# Side-chain swaps in a minibinder against a Fur family regulator

The target was a Fur family transcriptional regulator from Streptomycetaceae.

Target sequence: MTTPPDDADLLGRRTAQRVTVLKALTEAHGFVSARTLHASLRASGSHIGLSTVYRTLGALAAADRADVVRTRVGERLFRHRPAAEHRHYLLCRTCGLGMPIDAEDVEFWAERITAASGFSEVEHTVELTGVCPDCRAG

Starting binder sequence: NREEEIAEVLRFMRRARRRYALFMRFQRAQIADVRRRAHRYGAETARRRVRRLRREMREAARNHRRLMRRFRNHLRELQAAA

In silico complex, binder last:
């Protein structure tokens, strides 16, 4: 019945600052902390405050439109999740680089296991973590 | 100070270039893998999966160009004010 809301609509009234934060998040290549995103915005000439960055990321996470992971020290890292069906990533646990995986083979495998098992209501989560070439080369 | 701001912009630009290069290399590897395994699911399915991966690459390229343009513009502003 309801159509999926646009990401801009999820931010409530559209503001230039919140839209700018969303664009920065979508342009990041991987997962970023609120502090790193704020620093990147500053480095691109934006004067948006850190509190606006936190609130925008929080709203996206609450609406399930941002993926959230934690570093080993507990810092939250965010990546924009569009309405696309890609939910699986290869993640560098050192720097947060996250690359989407073509997961159709995983879905096919899960379907075969489900059919063979006789289980119902089967769900799965798959993420791959490792160390990216840049982090491994250091 | 201005010199530190310039250095920060340059640092973010280098990081963005490296992450973009890794992303594109990985996407190309996924395309090659899909093509290598096309016999498992048929030519039409393989073409569809490649089209989706290529679409993601085009979107990443557009996003990268926009990000780099913003960094370059800000760098020019910092340098012109010096």
């Amino acid at each position: 019945m309801t159509t999926p809301p646009d990401d801009a609509d999820l931010l409530g009234r559209r503001t230039a600052q919140r839209v700018t934060v969303l664009k920065a998040l979508t342009e990041a290549h991987g997962f970023v902390s609120a502090r790193t995103l704020h620093a990147s915005l500053r480095a691109s000439g934006s004067h948006i405050g850190l509190s606006t960055v936190y609130r925008t990321l929080g709203a996206l996470a609450a609406a399930d439109r941002a993926d959230v992971v934690r570093t080993r020290v507990g810092e939250r890292l965010f990546r924009h999740r569009p309405a696309a069906e890609h939910r699986h990533y290869l993640l560098c646990r050192t720097c947060g680089l996250g690359m989407p995986i073509d997961a159709e083979d995983v879905e096919f495998w899960a379907e075969r296991i489900t059919a063979a098992s006789g289980f119902s209501e089967v769900e799965h989560t798959v993420e791959l973590t490792g160390v990216c070439p840049d982090c491994r080369a250091g | 100070n201005r010199e530190e701001e310039i250095a920060e912009v340059l640092r973010f630009m280098r990081r963005a270039r490296r992450r973009y290069a890794l992303f594109m290399r990985f996407q190309r590897a996924q395309i090659a893998d899909v093509r290598r395994r096309a016999h498992r699911y048929g030519a039409e399915t393989a073409r569809r999966r490649v089209r989706r991966l290529r679409r993601e690459m085009r979107e990443a390229a557009r996003n990268h160009r926009r990000l780099m343009r913003r960094f370059r513009n800000h760098l020019r502003e910092l340098q012109a004010a010096a």

All structures and binding effects described here were computed rather than measured, and may be mistaken.

## p.Arg19Tyr and p.Arg48Lys

The first variant combined p.Arg19Tyr and p.Arg48Lys, and predicted affinity decreased relative to the starting binder. In the binder's first helix, Arg19 had hydrogen-bonded to the backbone of target His29 and rested against target Leu97. In its second, Arg48 had formed a salt bridge with target Glu104. The variant could not be placed reliably on the target, so neither swap could be singled out. The starting design remained the incumbent.

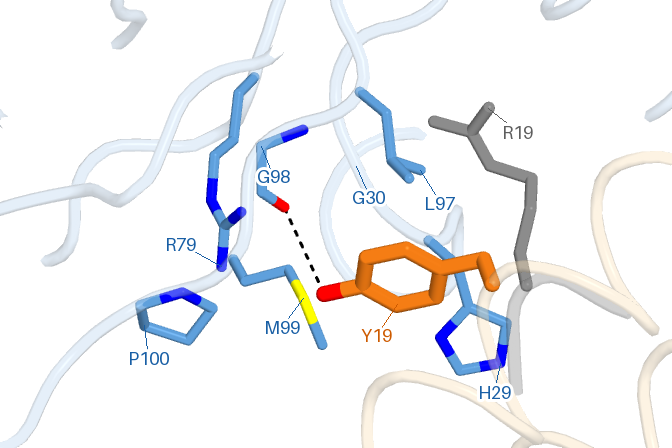
The p.Arg19Tyr swap near target His29 and Leu97, with the old side chain gray, the new one orange and target residues blue. Throughout, dashed lines are the polar contacts of just the one model drawn; the discussion ignores those that don't recur across predictions.

## p.Glu8Gln

With p.Glu8Gln, in the first helix, predicted affinity was essentially unchanged. The glutamate had paired with target Arg42, whereas the neutral glutamine only grazed target Ala39. That salt bridge apparently contributed little, as is common for ion pairs exposed to water. The swap was not kept.

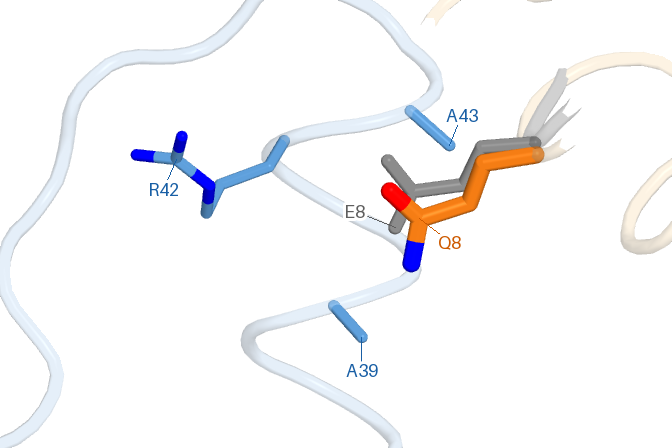
The p.Glu8Gln swap with target Ala39, Arg42 and Ala43.

## p.Leu67Gln and p.Phe71Tyr

Introducing p.Leu67Gln and p.Phe71Tyr into the second helix increased predicted affinity. Tyrosine preserved the ring's packing against target Ala43 and Ser44 and added a hydrogen bond to target Ser40. Binder position 67 stayed peripheral, with glutamine brushing target Glu27, His29 and Ser40, while binder Glu8 lost its salt bridge. The new hydrogen bond was a plausible source of the gain, although it was not isolated. Both swaps were carried forward.

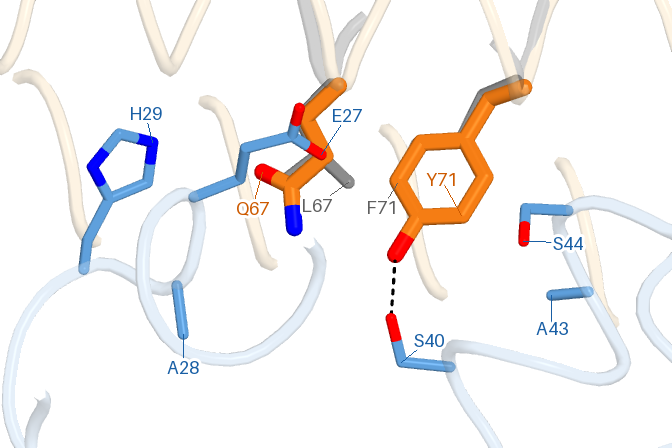
The p.Phe71Tyr and p.Leu67Gln swaps with target Glu27, His29, Ser40, Ala43 and Ser44.

## p.Ala16Gly, p.Arg19Glu and p.Tyr71Phe

Predicted affinity decreased sharply with p.Ala16Gly, p.Arg19Glu and p.Tyr71Phe, and no dependable binding arrangement emerged. In the incumbent, Ala16 had lightly touched target His29, Arg19 had donated hydrogen bonds to the backbone of target His29 and Phe31, and Tyr71 had bonded to target Ser40. Glutamate and phenylalanine cannot donate such bonds, and glycine tends to loosen helices. Any of these could have contributed, and the incumbent stood.

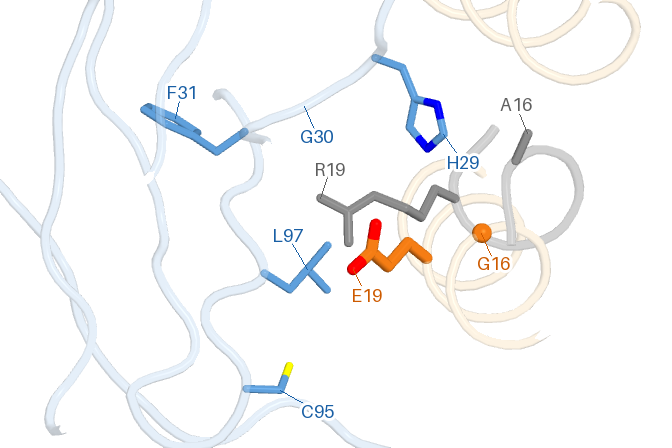
The p.Arg19Glu and p.Ala16Gly swaps near target His29, Phe31 and Leu97.

## p.Glu8Leu

The single swap p.Glu8Leu increased predicted affinity. Glutamate had by now been making only marginal contact with target Ala39 and Ala43, whereas leucine packed against Arg42 and Ala43 on that target helix. Binder Glu5 took up a salt bridge with target Arg42, binder Phe12 reached target Thr36, and binder Glu59 paired with target Arg87. Since glutamine had made no difference here, the benefit probably came from nonpolar packing rather than charge removal. This variant became the incumbent.

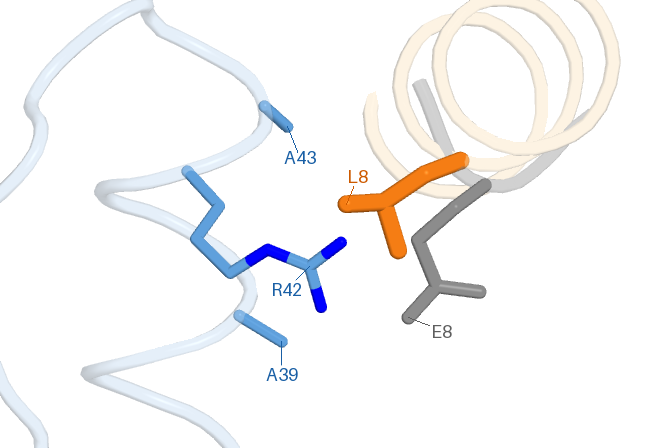
The p.Glu8Leu swap with target Ala39, Arg42 and Ala43.

## p.Met13Ile and p.Glu56Asp

Predicted affinity increased when p.Met13Ile was paired with p.Glu56Asp. Neither residue at binder position 13 made lasting contact with the target. In the second helix, Glu56 had only skimmed target Pro100, but the shorter aspartate formed a salt bridge with target Arg87, displacing binder Glu59 from that role. Binder Leu22 also gained packing against target Asp134. A better-placed acid may have helped, though an indirect effect of isoleucine could not be excluded. Both swaps were retained.

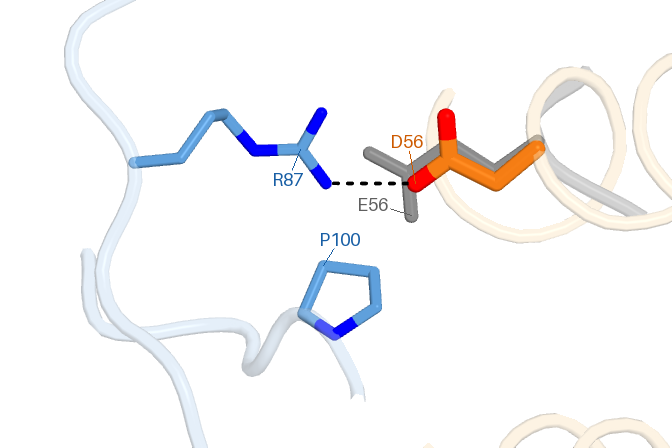
The p.Glu56Asp swap with target Arg87 and Pro100.

## p.Arg48Gly and p.Arg49His

The variant bearing p.Arg48Gly and p.Arg49His showed no appreciable change in predicted affinity. These second-helix arginines had formed salt bridges with the target's acidic patch of Asp102, Glu104 and Asp105. Glycine gave up contact, but histidine packed against and hydrogen-bonded to target Asp102 and Glu104, and binder Tyr41 settled against the latter. These contacts seemed to compensate for the lost ion pairs. The incumbent was unchanged.

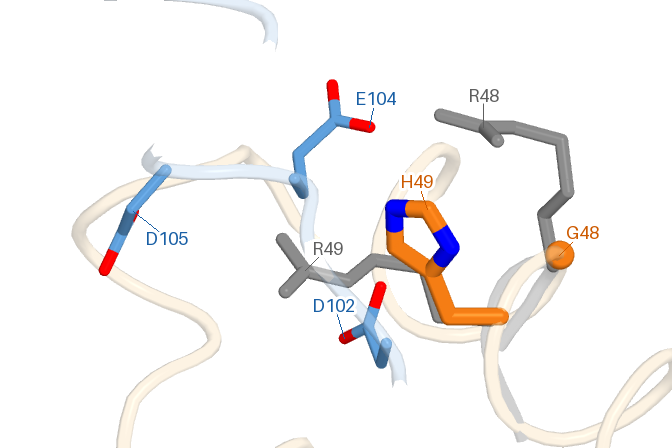
The p.Arg49His and p.Arg48Gly swaps with target Asp102, Glu104 and Asp105.

## p.Val9Gly, p.Phe23Val and p.Thr45Ser

Together, p.Val9Gly, p.Phe23Val and p.Thr45Ser increased predicted affinity. In the first helix, valine at position 23 packed on target His29 and Met99, where phenylalanine had covered Met99 and Pro100, and binder Asp56 now rested on Pro100. Binder Gly9 surrendered most of the packing on target Ala43, and binder Ser45 gained a faint contact with target Glu104. Binder Arg37 lost its salt bridge to target Asp105, and binder His74 its packing on target Ala43. Smaller side chains may have let the helices seat better, but the contacts did not clearly explain the gain. All three swaps entered the incumbent.

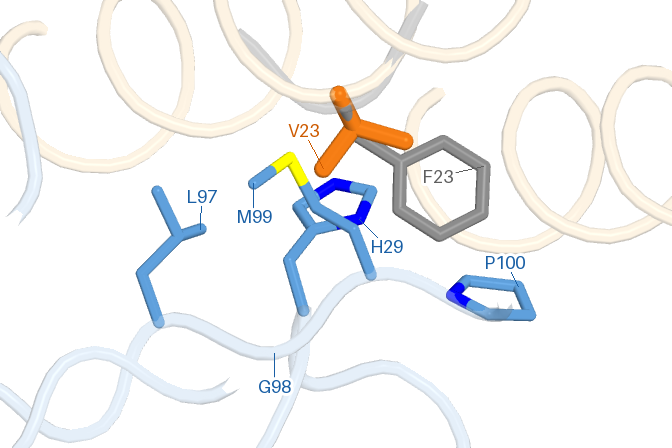
The p.Phe23Val swap with target His29, Met99 and Pro100.

## p.Ala60Gly and p.Arg66Glu

A decrease in predicted affinity followed p.Ala60Gly and p.Arg66Glu, both in the second helix. Binder Arg66 had lain against target Glu27, so glutamate brought two negative charges together. Binder Arg70 also approached target Lys23, although binder Arg55 moved away from the like-charged target Arg87. Binder position 60 barely reached target His29 in either form. Repulsion was a likely cause, possibly compounded by glycine weakening the helix, and neither swap was kept.

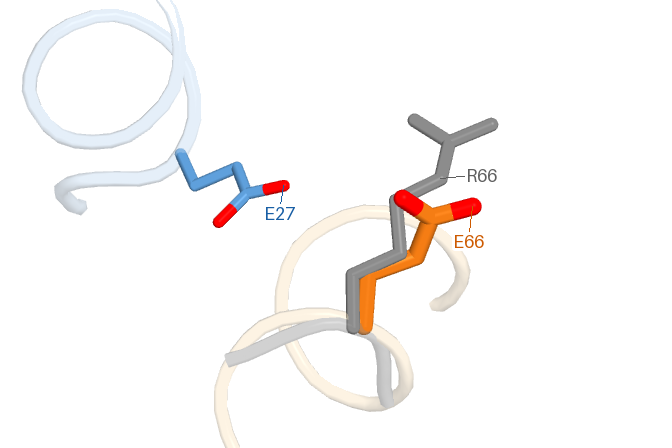
The p.Arg66Glu swap with target Glu27.

## p.Glu5Asp

Shortening a first-helix acid through p.Glu5Asp left predicted affinity about level. Aspartate maintained the salt bridge with target Arg42, suggesting that the long, flexible arginine could accommodate either length. The incumbent kept Glu5.

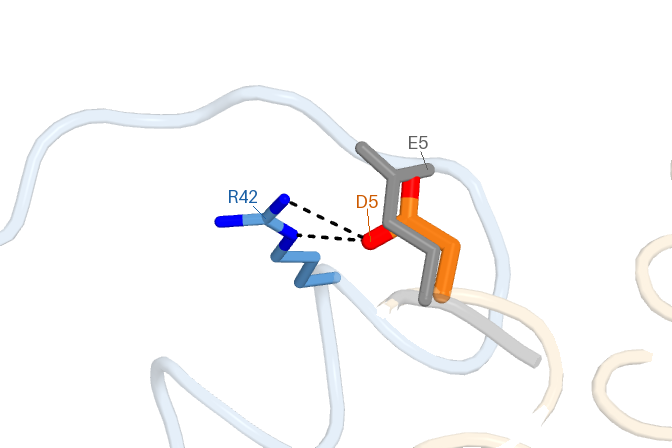
The p.Glu5Asp swap with target Arg42.

## p.Arg19His, p.Gln27Ala and p.Arg66Ser

The combination of p.Arg19His, p.Gln27Ala and p.Arg66Ser had little effect on predicted affinity. Binder His19 lacked arginine's hydrogen bond to the target His29 backbone, but still packed on target His29 and Leu97 and added Cys95, whose backbone bonded to binder Arg15. Binder Ala27 shed faint contacts with target Met99 and Pro100, binder Val23 also left Met99, and binder Ser66 hydrogen-bonded to target Glu27. Gains and losses appeared to balance, so arginine at position 19 was not indispensable in this setting. None of the swaps was adopted.

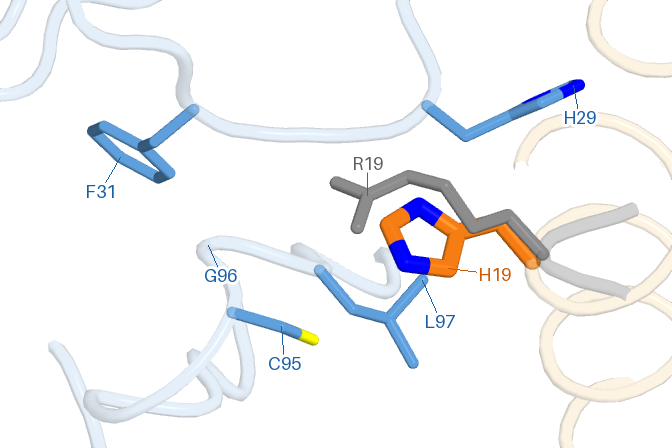
The p.Arg19His swap with target His29, Cys95 and Leu97.

## p.Asn63Leu and p.Arg70Leu

With p.Asn63Leu and p.Arg70Leu in the second helix, predicted affinity decreased greatly. Binder Leu63 still packed on target Glu27 but could not reproduce asparagine's hydrogen bond to the backbone of target Thr26. Binder Leu70 forfeited the salt bridge to Glu27 and scarcely touched target Ser44. Binder Arg66 took over that bridge, though close to the positive target Lys23. This polar surface seemed poorly suited to nonpolar partners, and the incumbent was retained.

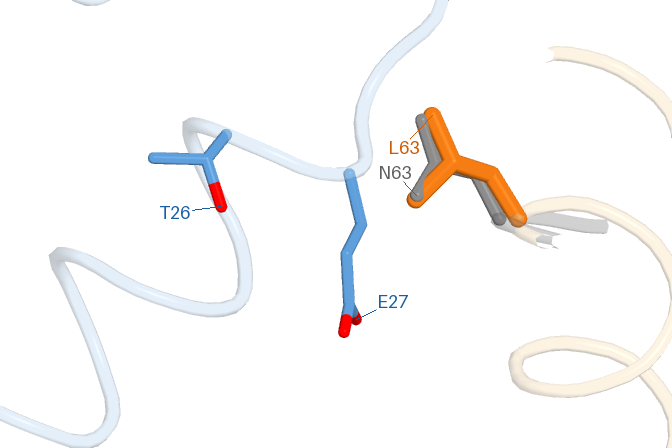
The p.Asn63Leu swap with target Thr26 and Glu27.

## p.Phe12Leu and p.Tyr71His

The swaps p.Phe12Leu and p.Tyr71His produced a large decrease in predicted affinity. Binder Phe12 had spanned target Thr36, Ala39, Ser40 and Ala43, whereas leucine only brushed the last three. Binder His71 packed on target Ser40 but lost tyrosine's hydrogen bond and its contact with Ala43 and Ser44. Binder Leu8 also slipped off target Arg42. The small residues of this target helix probably needed broad rings to cover them, although the two effects were not separated. Neither swap was carried forward.

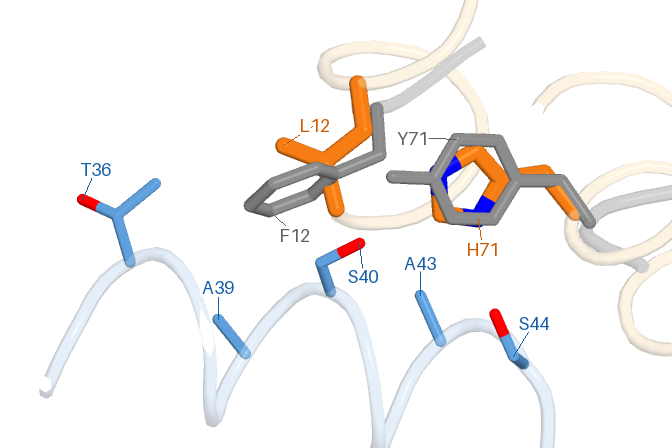
The p.Phe12Leu and p.Tyr71His swaps with target Thr36, Ala39, Ser40, Ala43 and Ser44.

## p.Leu22Lys, p.Asn63His and p.His74Gln

Predicted affinity decreased steeply for p.Leu22Lys, p.Asn63His and p.His74Gln, and the modelled complex became unreliable. Binder Leu22 had packed on target Leu97 and Pro133, Asn63 had bonded to the target Thr26 backbone, and His74 had covered target Ser44 and Gly45. Placing a charge in the nonpolar site at binder position 22 was plausibly costly, but no new contacts were available to support this. The incumbent stayed.

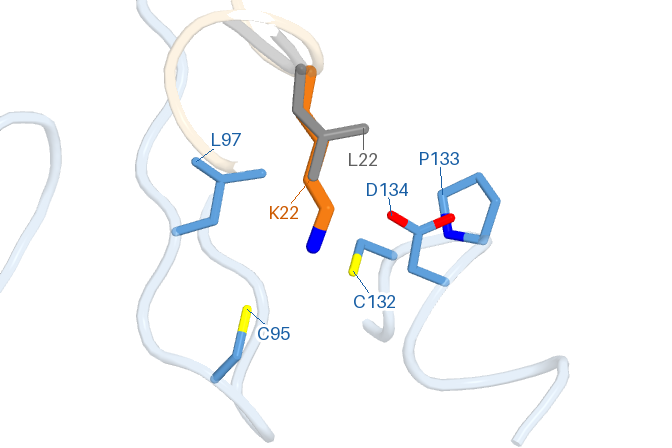
The p.Leu22Lys swap near target Leu97, Pro133 and Asp134.

## p.Arg49Ile and p.Arg70His

Pairing p.Arg49Ile with p.Arg70His decreased predicted affinity. Binder Ile49 still packed against target Asp102 and Glu104, but lost the salt bridges to them and to Asp105 and, unlike the earlier histidine, offered no hydrogen bonds. Binder His70 exchanged the bridge to target Glu27 for glancing contacts, and binder Val23 left target Met99. Both acidic sites thus lost a polar partner, which may explain the result. The variant was set aside.

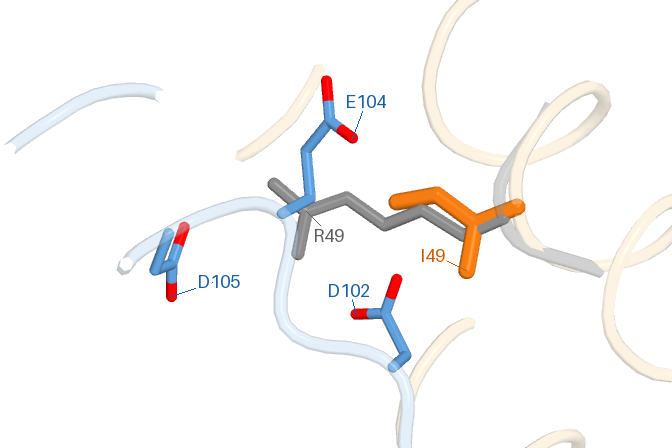
The p.Arg49Ile swap with target Asp102, Glu104 and Asp105.

## p.Leu22Trp, p.Leu53Phe and p.His74Phe

The three aromatic swaps p.Leu22Trp, p.Leu53Phe and p.His74Phe decreased predicted affinity substantially. Binder Trp22 kept target Leu97 but left Pro133, spreading over Leu90, Gly98 and Met99. Binder Phe53 and Phe74 preserved their predecessors' packing, on target Asp102 and on target Ser44 and Gly45 respectively. Elsewhere, binder Gln27 gained target Met99, but binder Glu5, Gln30 and Asp56 lost interactions with target Arg42, Ile101 and Pro100. The added bulk may have shifted the binder, and the incumbent was kept.

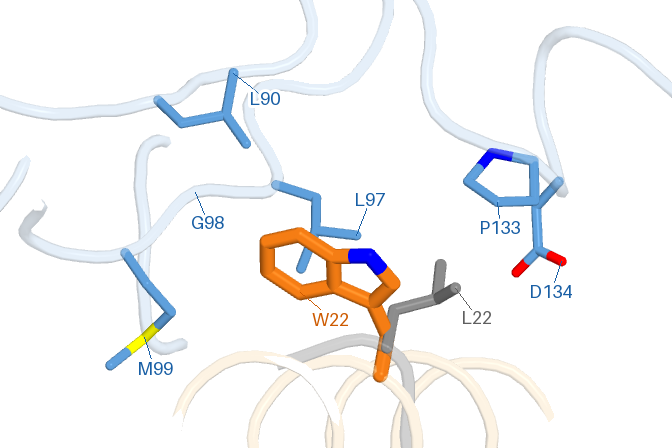
The p.Leu22Trp swap with target Leu90, Leu97, Gly98, Met99 and Pro133.

## p.Arg66Ser

On its own, p.Arg66Ser left predicted affinity much as it was. Serine replaced arginine's packing on target Glu27 with a hydrogen bond, and binder Arg70 drew near target Lys23. Positive charge at binder position 66 therefore seemed unnecessary, suggesting that the earlier glutamate variant had suffered from repulsion or its accompanying glycine. The swap was not adopted.

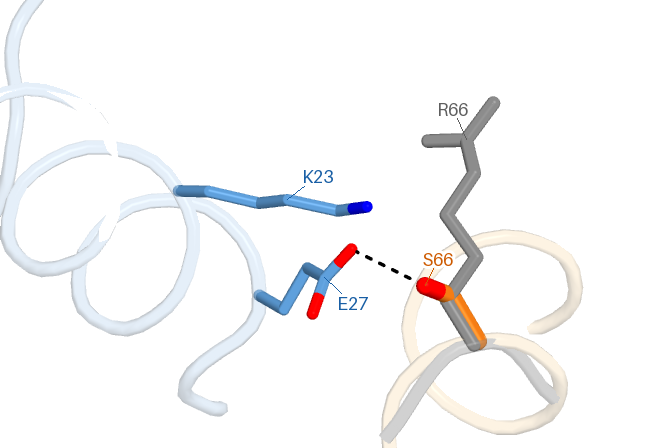
The p.Arg66Ser swap with target Lys23 and Glu27.

## The resulting design and the target's preferences

The best design carried p.Glu8Leu, p.Val9Gly, p.Met13Ile, p.Phe23Val, p.Thr45Ser, p.Glu56Asp, p.Leu67Gln and p.Phe71Tyr. Its predicted affinity was far above that of the start, and its interface was modelled with confidence.

Final binder sequence: NREEEIALGLRFIRRARRRYALVMRFQRAQIADVRRRAHRYGAESARRRVRRLRRDMREAARNHRRQMRRYRNHLRELQAAA

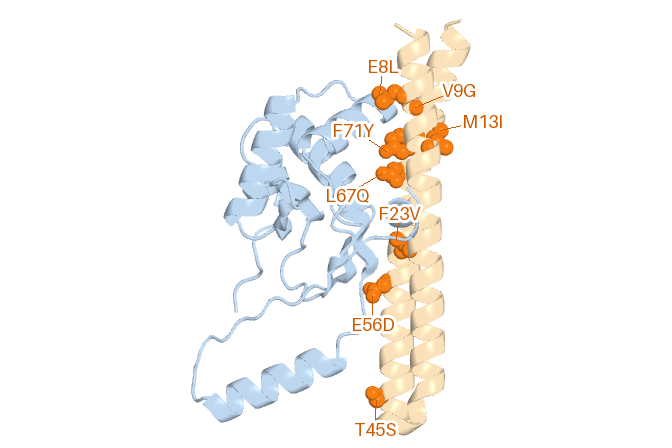
The final complex, with the target pale blue, the binder pale orange and side chains that differ from the start as orange spheres.

The predictions favored covering the target helix from Thr36 to Ser44 with binder Leu8, Phe12 and Tyr71, the last also bonding to target Ser40. Of these, only the leucine's benefit was isolated. Across the target's nonpolar stretch of Leu90, Leu97, Met99 and Pro133, they favored moderately sized aliphatic residues at binder positions 22 and 23, beside an untested Phe26. Binder position 19 accepted arginine or histidine against target His29 and Leu97.

At the polar sites, the predictions favored binder Asn63 and Arg70 facing target Thr26 and Glu27, arginine or histidine at binder position 49 facing target Asp102 and Glu104, and binder Asp56 facing target Arg87. Binder positions 5, 48 and 66 appeared more forgiving. Although the evidence came from combined swaps, the predictions argued against smaller side chains at binder positions 12 and 71, charge or great bulk at 22, an acid at 19 or 66, and nonpolar replacements at 49, 63 and 70.